The target is a DUF317 domain-containing protein.

Target sequence: MNWASWTTSGVYAGAGGVRTEEVGILAGDLTVHTTWSDGQASVAVQYSGSSDWFTLAGSPVPCPSEEESRAFHQSVVEAVRAGDGATVPVAGSPPEPPPPPAP

Starting nanobody, numbered sequentially along the chain: EVQLVESGGGLVQAGGSLRLFCAASGFTFSSYSMAWLRQAPGKRREWVAMILLVGFTGYADSVKDRFTISRDNAKNTVSLQMNSLKPEDTAIYFCAASGGGISRSNLEFDHWGQGTQVTVSS

The two are predicted to dock like this:
């Protein structure tokens, strides 16, 4: 079984923070962790130094190789730095359908 | 100071079980991926098992379904349950830690223990 793990700490979320599945918006000093396995990349974030990991919204995504997972991880770090309610970037995809309307 | 201290090694009959422990100190344990590696006499050190900081586990094919890695972040320990032991499992077992990028194809560790001997007799 092939796998990879990419971790970047000290990633300060931009204004508007990042969206997680479990607790909504996180902001501040985050650690970003990408796990690649079985052709998928999964992204988790934590407040740096804490024990709790939260799923970055939009994760997991298809990712065919270890090398692409490394590049994908860098794109996630950049999205977190940009903030604005960031979710996982979708690499190499055609334009996505619009999100459903908010209730 | 960073320390990784292995324990639980010993002599065991083929088919038997052992549980290894690794006690960690001097770093933020919950932010590190942890691994067990082993080295038999006259052989290169080989990877045995990995547990990532988010709980994902991976195993070498030779030990899959016989060995189980686990971690306890509250106690700063990682353990390796070794069942159905074979003479070819005889080796010095090392605990190792990585705080950065790591993959099945690129196993680089920041910290290493001194090892604990496991001997499996027939």
């Amino acid at each position: 079984m092939n796998w990879a793990s990419w971790t970047t700490s000290g990633v300060y979320a931009g204004a508007g923070g990042v969206r997680t599945e479990e607790v909504g918006i996180l902001a501040g000093d985050l650690t970003v962790h990408t796990t690649w396995s079985d052709g998928q990349a999964s992204v988790a974030v934590q407040y740096s130094g804490s024990s709790d990991w939260f799923t970055l919204a939009g994760s997991p995504v298809p990712c065919p190789s270890e090398e692409e997972s490394r590049a994908f991880h860098q794109s996630v770090v950049e999205a977190v730095r940009a903030g604005d309610g960031a979710t996982v970037p979708v690499a190499g995809s055609p334009p996505e359908p619009p999100p459903p309307p908010a209730p | 100071e960073v320390q990784l201290v292995e324990s639980g090694g010993g002599l065991v009959q083929a088919g038997g079980s052992l549980r290894l422990f690794c006690a960690a100190s001097g770093f933020t344990f919950s932010s590190y991926s942890m691994a067990w590696l082993r080295q038999a006499p006259g052989k290169r050190r080989e990877w045995v098992a990995m547990i990532l900081l988010v709980g994902f586990t991976g195993y070498a094919d030779s030990v899959k379904d016989r060995f189980t890695i686990s971690r306890d972040n509250a106690k700063n320990t990682v353990s390796l349950q070794m069942n159905s032991l074979k003479p070819e499992d005889t080796a010095i077992y090392f605990c190792a830690a990585s705080g950065g990028g790591i993959s099945r194809s690129n196993l680089e560790f920041d910290h290493w223990g001194q090892g604990t001997q496991v001997t499996v007799s027939s």

Every structure and outcome here reflects a computed view of the interface rather than a laboratory measurement.

## Ile102Tyr

The binder's Ile102, in CDR3, rests against target Trp3 and shares a backbone hydrogen bond with target Ser5. The Ile102Tyr variant is predicted to reduce affinity. It has no reliably modelled pose, so contacts cannot explain the loss. The starting design remains the template, the best design so far, on which each new variant is built.

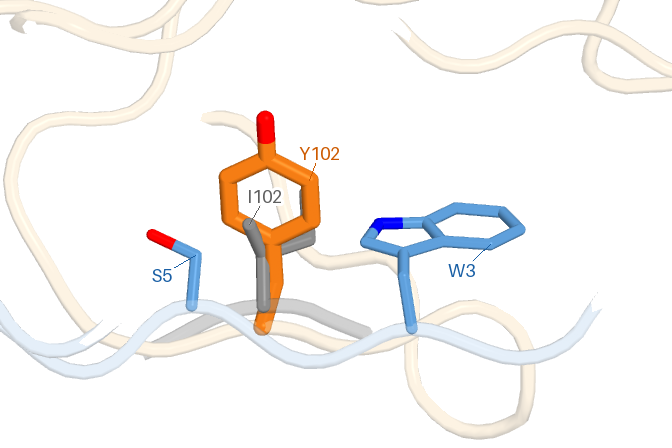
Ile102Tyr beside target Trp3 and Ser5, with the old side chain in gray, the new one in orange and target residues in blue. Each close-up shows one of several predicted models, with close polar atoms joined by dashes; the discussion ignores those that don't recur across predictions.

## Ser103Leu

Next along CDR3, Ser103 touches target Ala4 and hydrogen-bonds to Glu66 on a target helix. Introducing Ser103Leu sharply lowers predicted affinity, and the binding geometry becomes uncertain. Leucine's side chain cannot form that hydrogen bond and may be too bulky for the site.

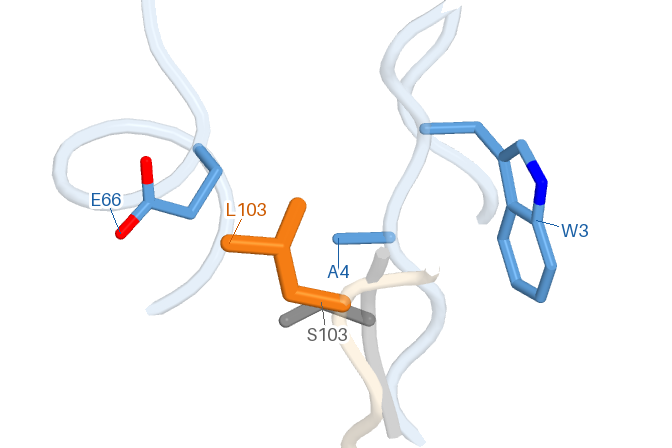
Ser103Leu with target Trp3, Ala4 and Glu66.

## Arg104Met

Arg104 in CDR3 lies against target Asn2 and Trp3, pairing its backbone with that of Trp3. When Arg104Met is introduced, modelled binding is essentially unchanged. Methionine preserves these contacts, and binder Phe56 gains one with target Met1, so the positive charge seems dispensable. The template keeps arginine.

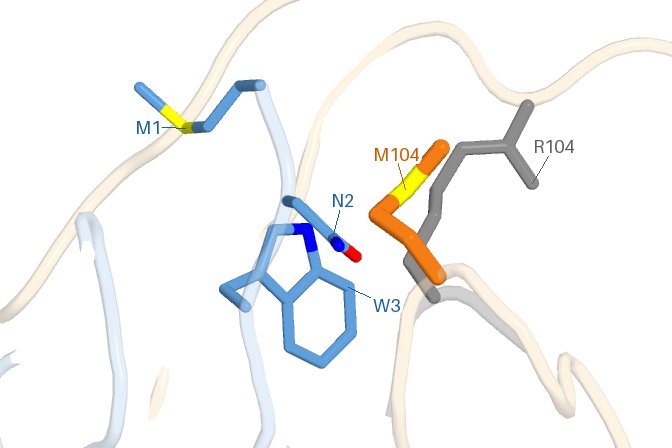
Arg104Met with target Met1, Asn2 and Trp3.

## Leu52His

In CDR2, Leu52 sits against the target strand residues Ser5 and Thr35. Leu52His is expected to make a poorer binder than the template. No dependable pose emerges, but a polar ring may fit here less well than an aliphatic side chain.

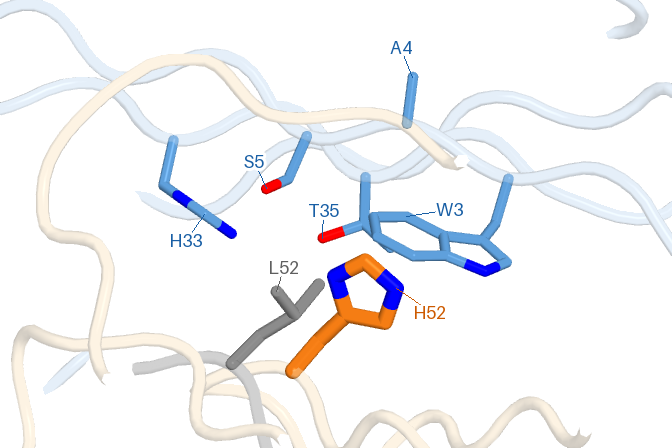
Leu52His with target Trp3, Ala4, Ser5, His33 and Thr35.

## Leu107Asp

Leu107 in CDR3 is one of several hydrophobic binder residues around target Trp3. As a result of Leu107Asp, predicted affinity decreases. The complex cannot be placed with confidence, though trading a nonpolar contact for a charge beside the indole ring is a plausible cost.

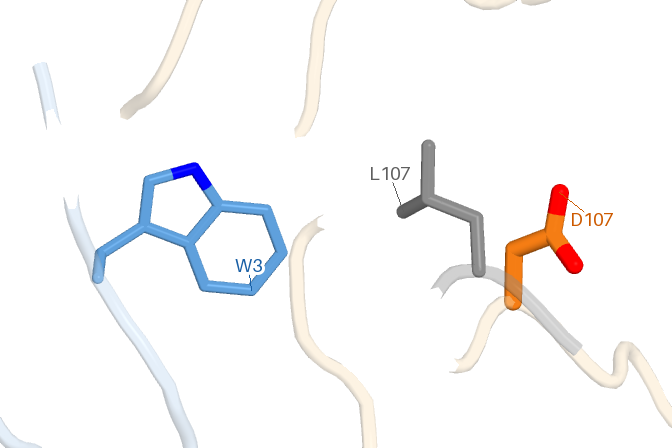
Leu107Asp with target Trp3.

## Arg104Ser

Arg104Ser shortens the CDR3 side chain that touches target Asn2 and Trp3. The prediction classes this variant as affinity-enhancing, and it becomes the template. Serine gives up Asn2 but keeps the packing and backbone pairing with Trp3, adding another hydrogen bond to that residue's backbone. This extra bond, absent with arginine and methionine, probably explains the gain.

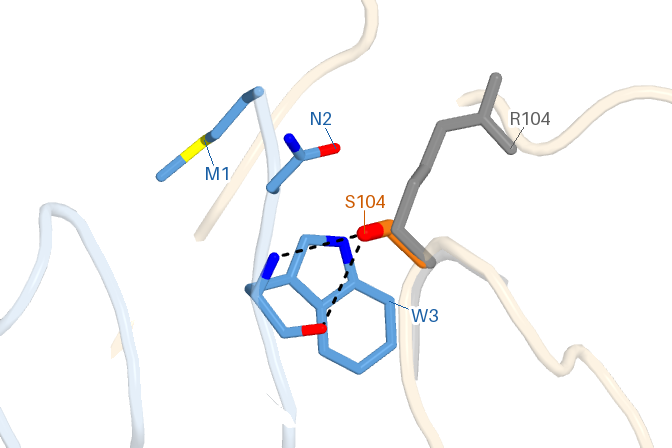
Arg104Ser with target Met1, Asn2 and Trp3.

## Gly100Leu

Gly100 in CDR3 only grazes target Ser5, Trp6 and Thr7. Introducing Gly100Leu lowers computed affinity. Leucine brushes Ser5 alone, so its bulk buys no real packing, and the loop may need glycine's flexibility to follow the target strand.

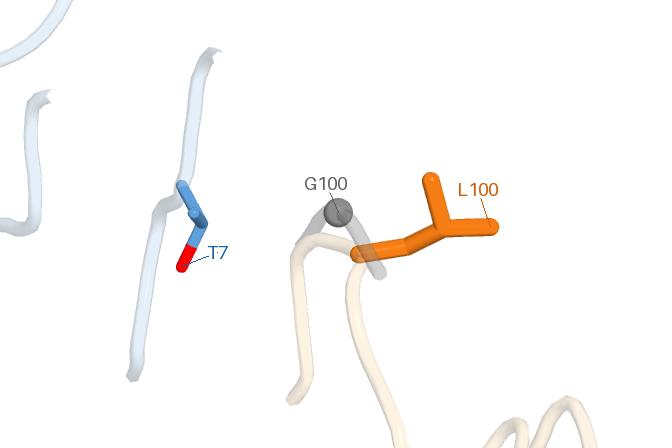
Gly100Leu with target Thr7.

## Ile102Phe

Ile102Phe puts an aromatic ring where the binder's isoleucine meets target Trp3 and the Ser5 backbone. With this substitution, predicted binding stays about the same. Phenylalanine keeps both interactions and also leans on Ser5, but is not carried forward. Since a ring is tolerated, tyrosine's earlier trouble may lie in its hydroxyl.

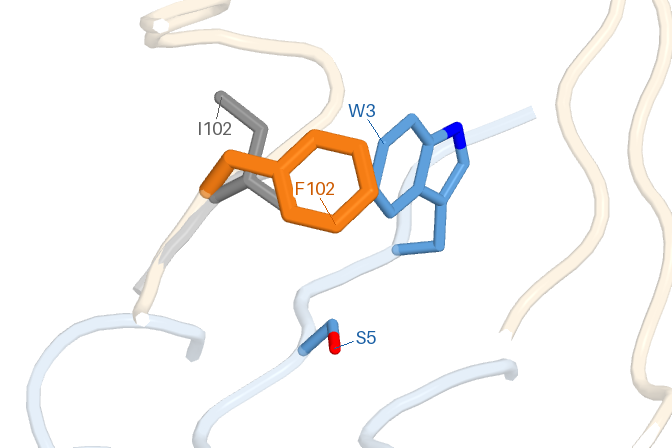
Ile102Phe with target Trp3 and Ser5.

## Met50Tyr

Met50 in CDR2 also presses against target Trp3. Met50Tyr is predicted to give a poorer binder than the template. Its pose is unresolved, but a large, rigid ring could crowd the space that the tryptophan occupies.

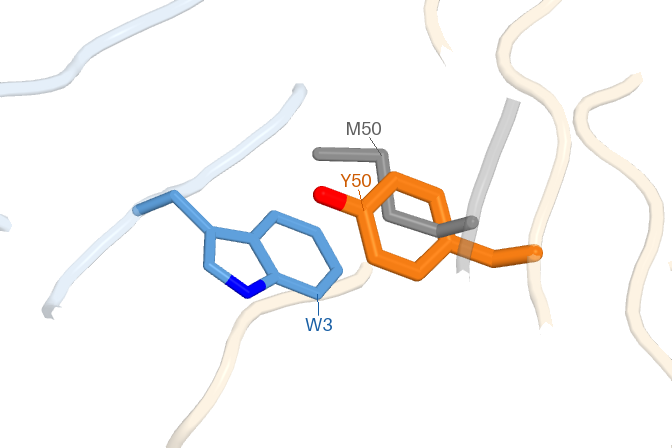
Met50Tyr with target Trp3.

## Ile102Tyr alongside Ser104

Ile102Tyr returns on the Ser104 template, again replacing a residue that contacts target Trp3 and Ser5. As a result, computed affinity decreases. Once more there is no trustworthy pose, and Ser104 apparently does not make tyrosine acceptable.

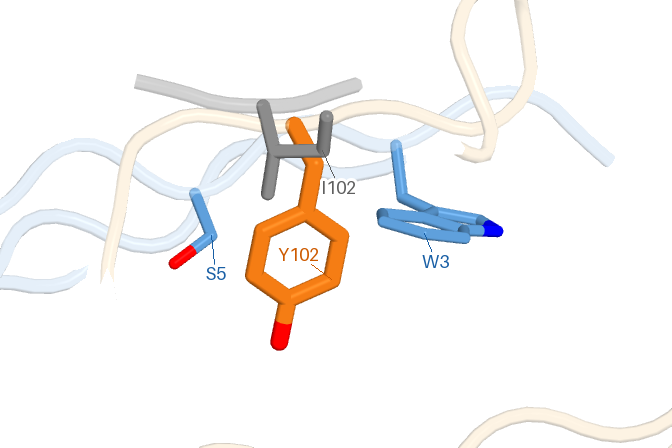
Ile102Tyr with target Trp3 and Ser5.

## Asn106Asp

Asn106 in CDR3 makes no lasting contact with the target. The Asn106Asp variant is modelled as affinity-neutral and is not kept. Aspartate finds no steady partner either, which probably explains why the added charge matters so little.

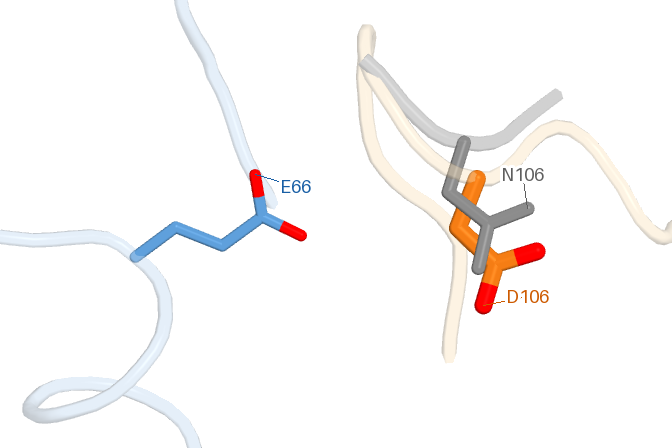
Asn106Asp with target Glu66.

## Leu53Ala

The binder's Leu53, in CDR2, lies against the target's His33 and Trp53. Introducing Leu53Ala greatly raises predicted affinity, and the substitution joins the template.

Alanine still touches target Trp53, and its backbone now hydrogen-bonds to that residue. In CDR1, Ser30 also gains a hydrogen bond to the backbone of target Gly49. The smaller side chain probably lets both loops settle closer, a reminder that a residue in contact can still be in the way.

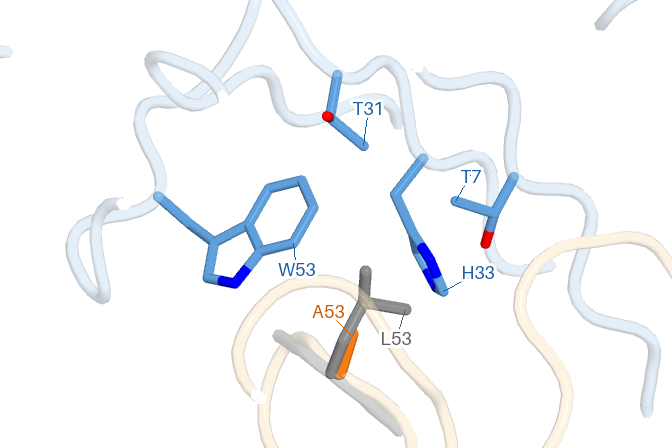
Leu53Ala with target Thr7, Thr31, His33 and Trp53.

## Ser103Tyr

Ser103Tyr keeps a hydroxyl but enlarges the CDR3 residue that touches target Ala4 and bonds to Glu66. When it enters the template, modelled binding is severely weakened.

Tyrosine lies against target Trp6 and Glu66 without serine's hydrogen bond. Binder Ser30, Gly100 and Ser105 also lose their hydrogen bonds to target Gly49, Thr7 and Glu66, respectively. Together with the leucine result, this suggests that bulk here unseats the wider interface.

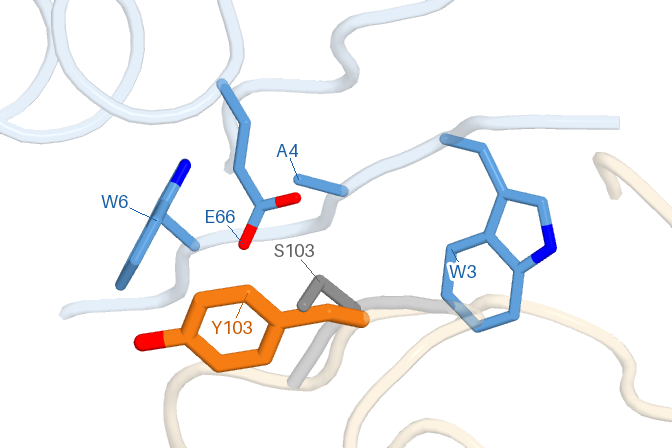
Ser103Tyr with target Trp3, Ala4, Trp6 and Glu66.

## Ser33Asp

The binder's Ser33, in CDR1, only just reaches target Ser5 and His33. Ser33Asp is expected to make a better binder and is carried forward. Aspartate hydrogen-bonds to both residues, probably because its longer side chain spans a gap that serine cannot.

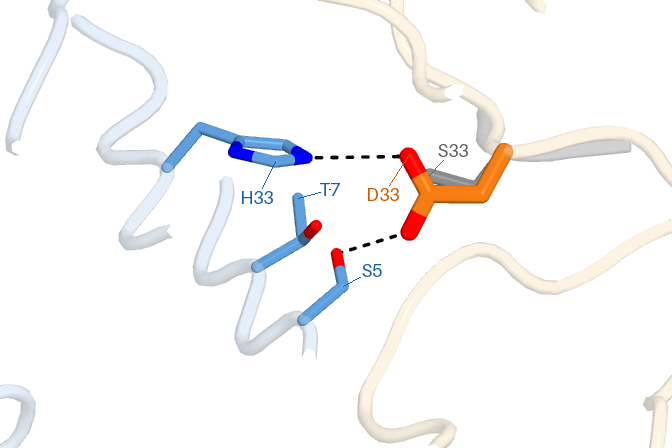
Ser33Asp with target Ser5, Thr7 and His33.

## Gly99Pro

Gly99 in CDR3 makes glancing contact with target Thr7. With Gly99Pro, predicted affinity falls. Proline's backbone bonds to Thr7, and binder Gly101 pairs with the backbone of target Ser5. However, binder Gly100 loses its backbone bond to Thr7, and binder Asp33 loses its bond to target His33. The rigid residue seems to reshape the loop, trading existing bonds for less useful ones.

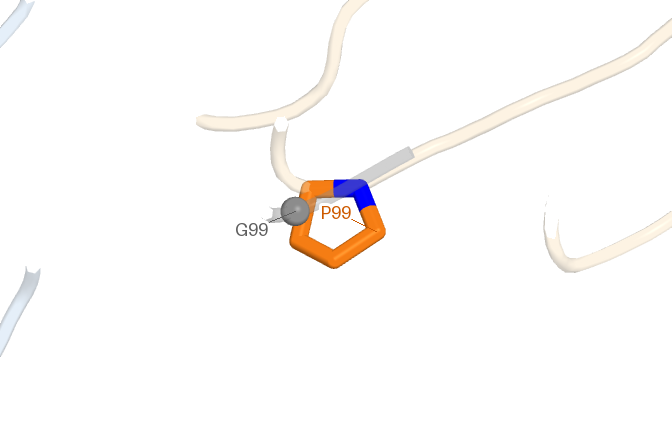
Gly99Pro, with no target residue near enough to draw.

## Met50Val

Met50Val puts a shorter, branched side chain at the CDR2 position facing target Trp3. This variant is predicted to enhance affinity and becomes the template. Valine retains the contact, and binder Phe56 regains packing against Trp3 seen in the starting design. Given the loss with tyrosine, a compact residue probably leaves the tryptophan more room to settle.

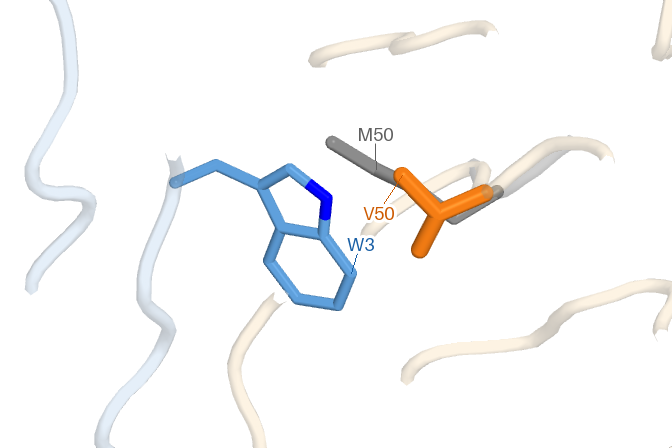
Met50Val with target Trp3.

## Ile102Tyr alongside Val50

Ile102Tyr now enters the updated template, where isoleucine still contacts target Trp3 and the Ser5 backbone. Introducing it sharply lowers predicted affinity. Tyrosine keeps these interactions and adds packing against Ser5, while binder Ser103 gains packing against target Glu66. Binder Gly100, however, loses its backbone bond to target Thr7, so accommodating tyrosine may pull that part of CDR3 off the strand.

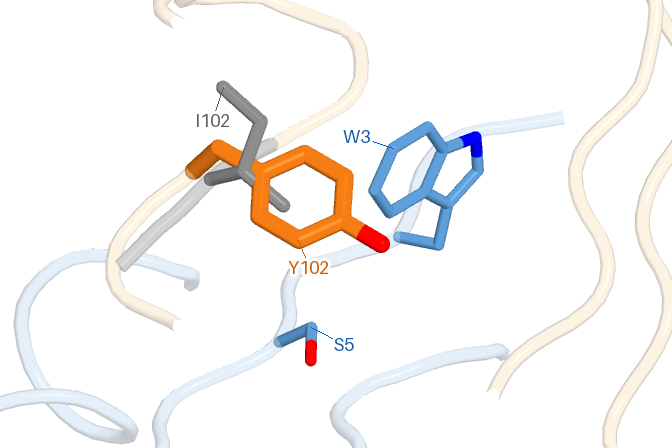
Ile102Tyr with target Trp3 and Ser5.

## The resulting design

The best design carries Ser33Asp, Met50Val, Leu53Ala and Arg104Ser. It is predicted to bind far better than the starting nanobody, with a confidently modelled interface.

Final sequence: EVQLVESGGGLVQAGGSLRLFCAASGFTFSSYDMAWLRQAPGKRREWVAVILAVGFTGYADSVKDRFTISRDNAKNTVSLQMNSLKPEDTAIYFCAASGGGISSSNLEFDHWGQGTQVTVSS

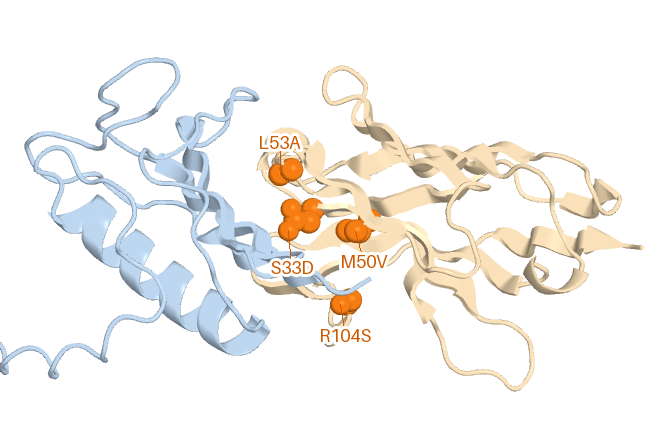
The whole final complex, with the target in pale blue, the binder in pale orange and the substituted side chains as orange spheres.

## What this target wants

The predictions favor a CDR3 that runs along the target's Trp3 to Thr7 strand, with backbone hydrogen bonds from binder positions 100, 102 and 104. Glycine suits 99 and 100. Serine suits 104, where it adds a bond to the Trp3 backbone, and serines at 103 and 105 engage target Glu66.

Around target Trp3, the favored design offers hydrophobic side chains: Trp47, Phe56, a compact valine at 50 and isoleucine at 102, where phenylalanine does about as well. Nearby, binder Leu52 and Val54 cover target His33, alanine at 53 sits close to target Trp53, and aspartate at 33 reaches target Ser5 and His33.

The predictions argue against bulk at binder positions 53, 100 and especially 103, tyrosine at 50 or 102, proline at 99, histidine at 52 and aspartate at 107. Overall, they favor close fit and well-placed hydrogen bonds over larger side chains.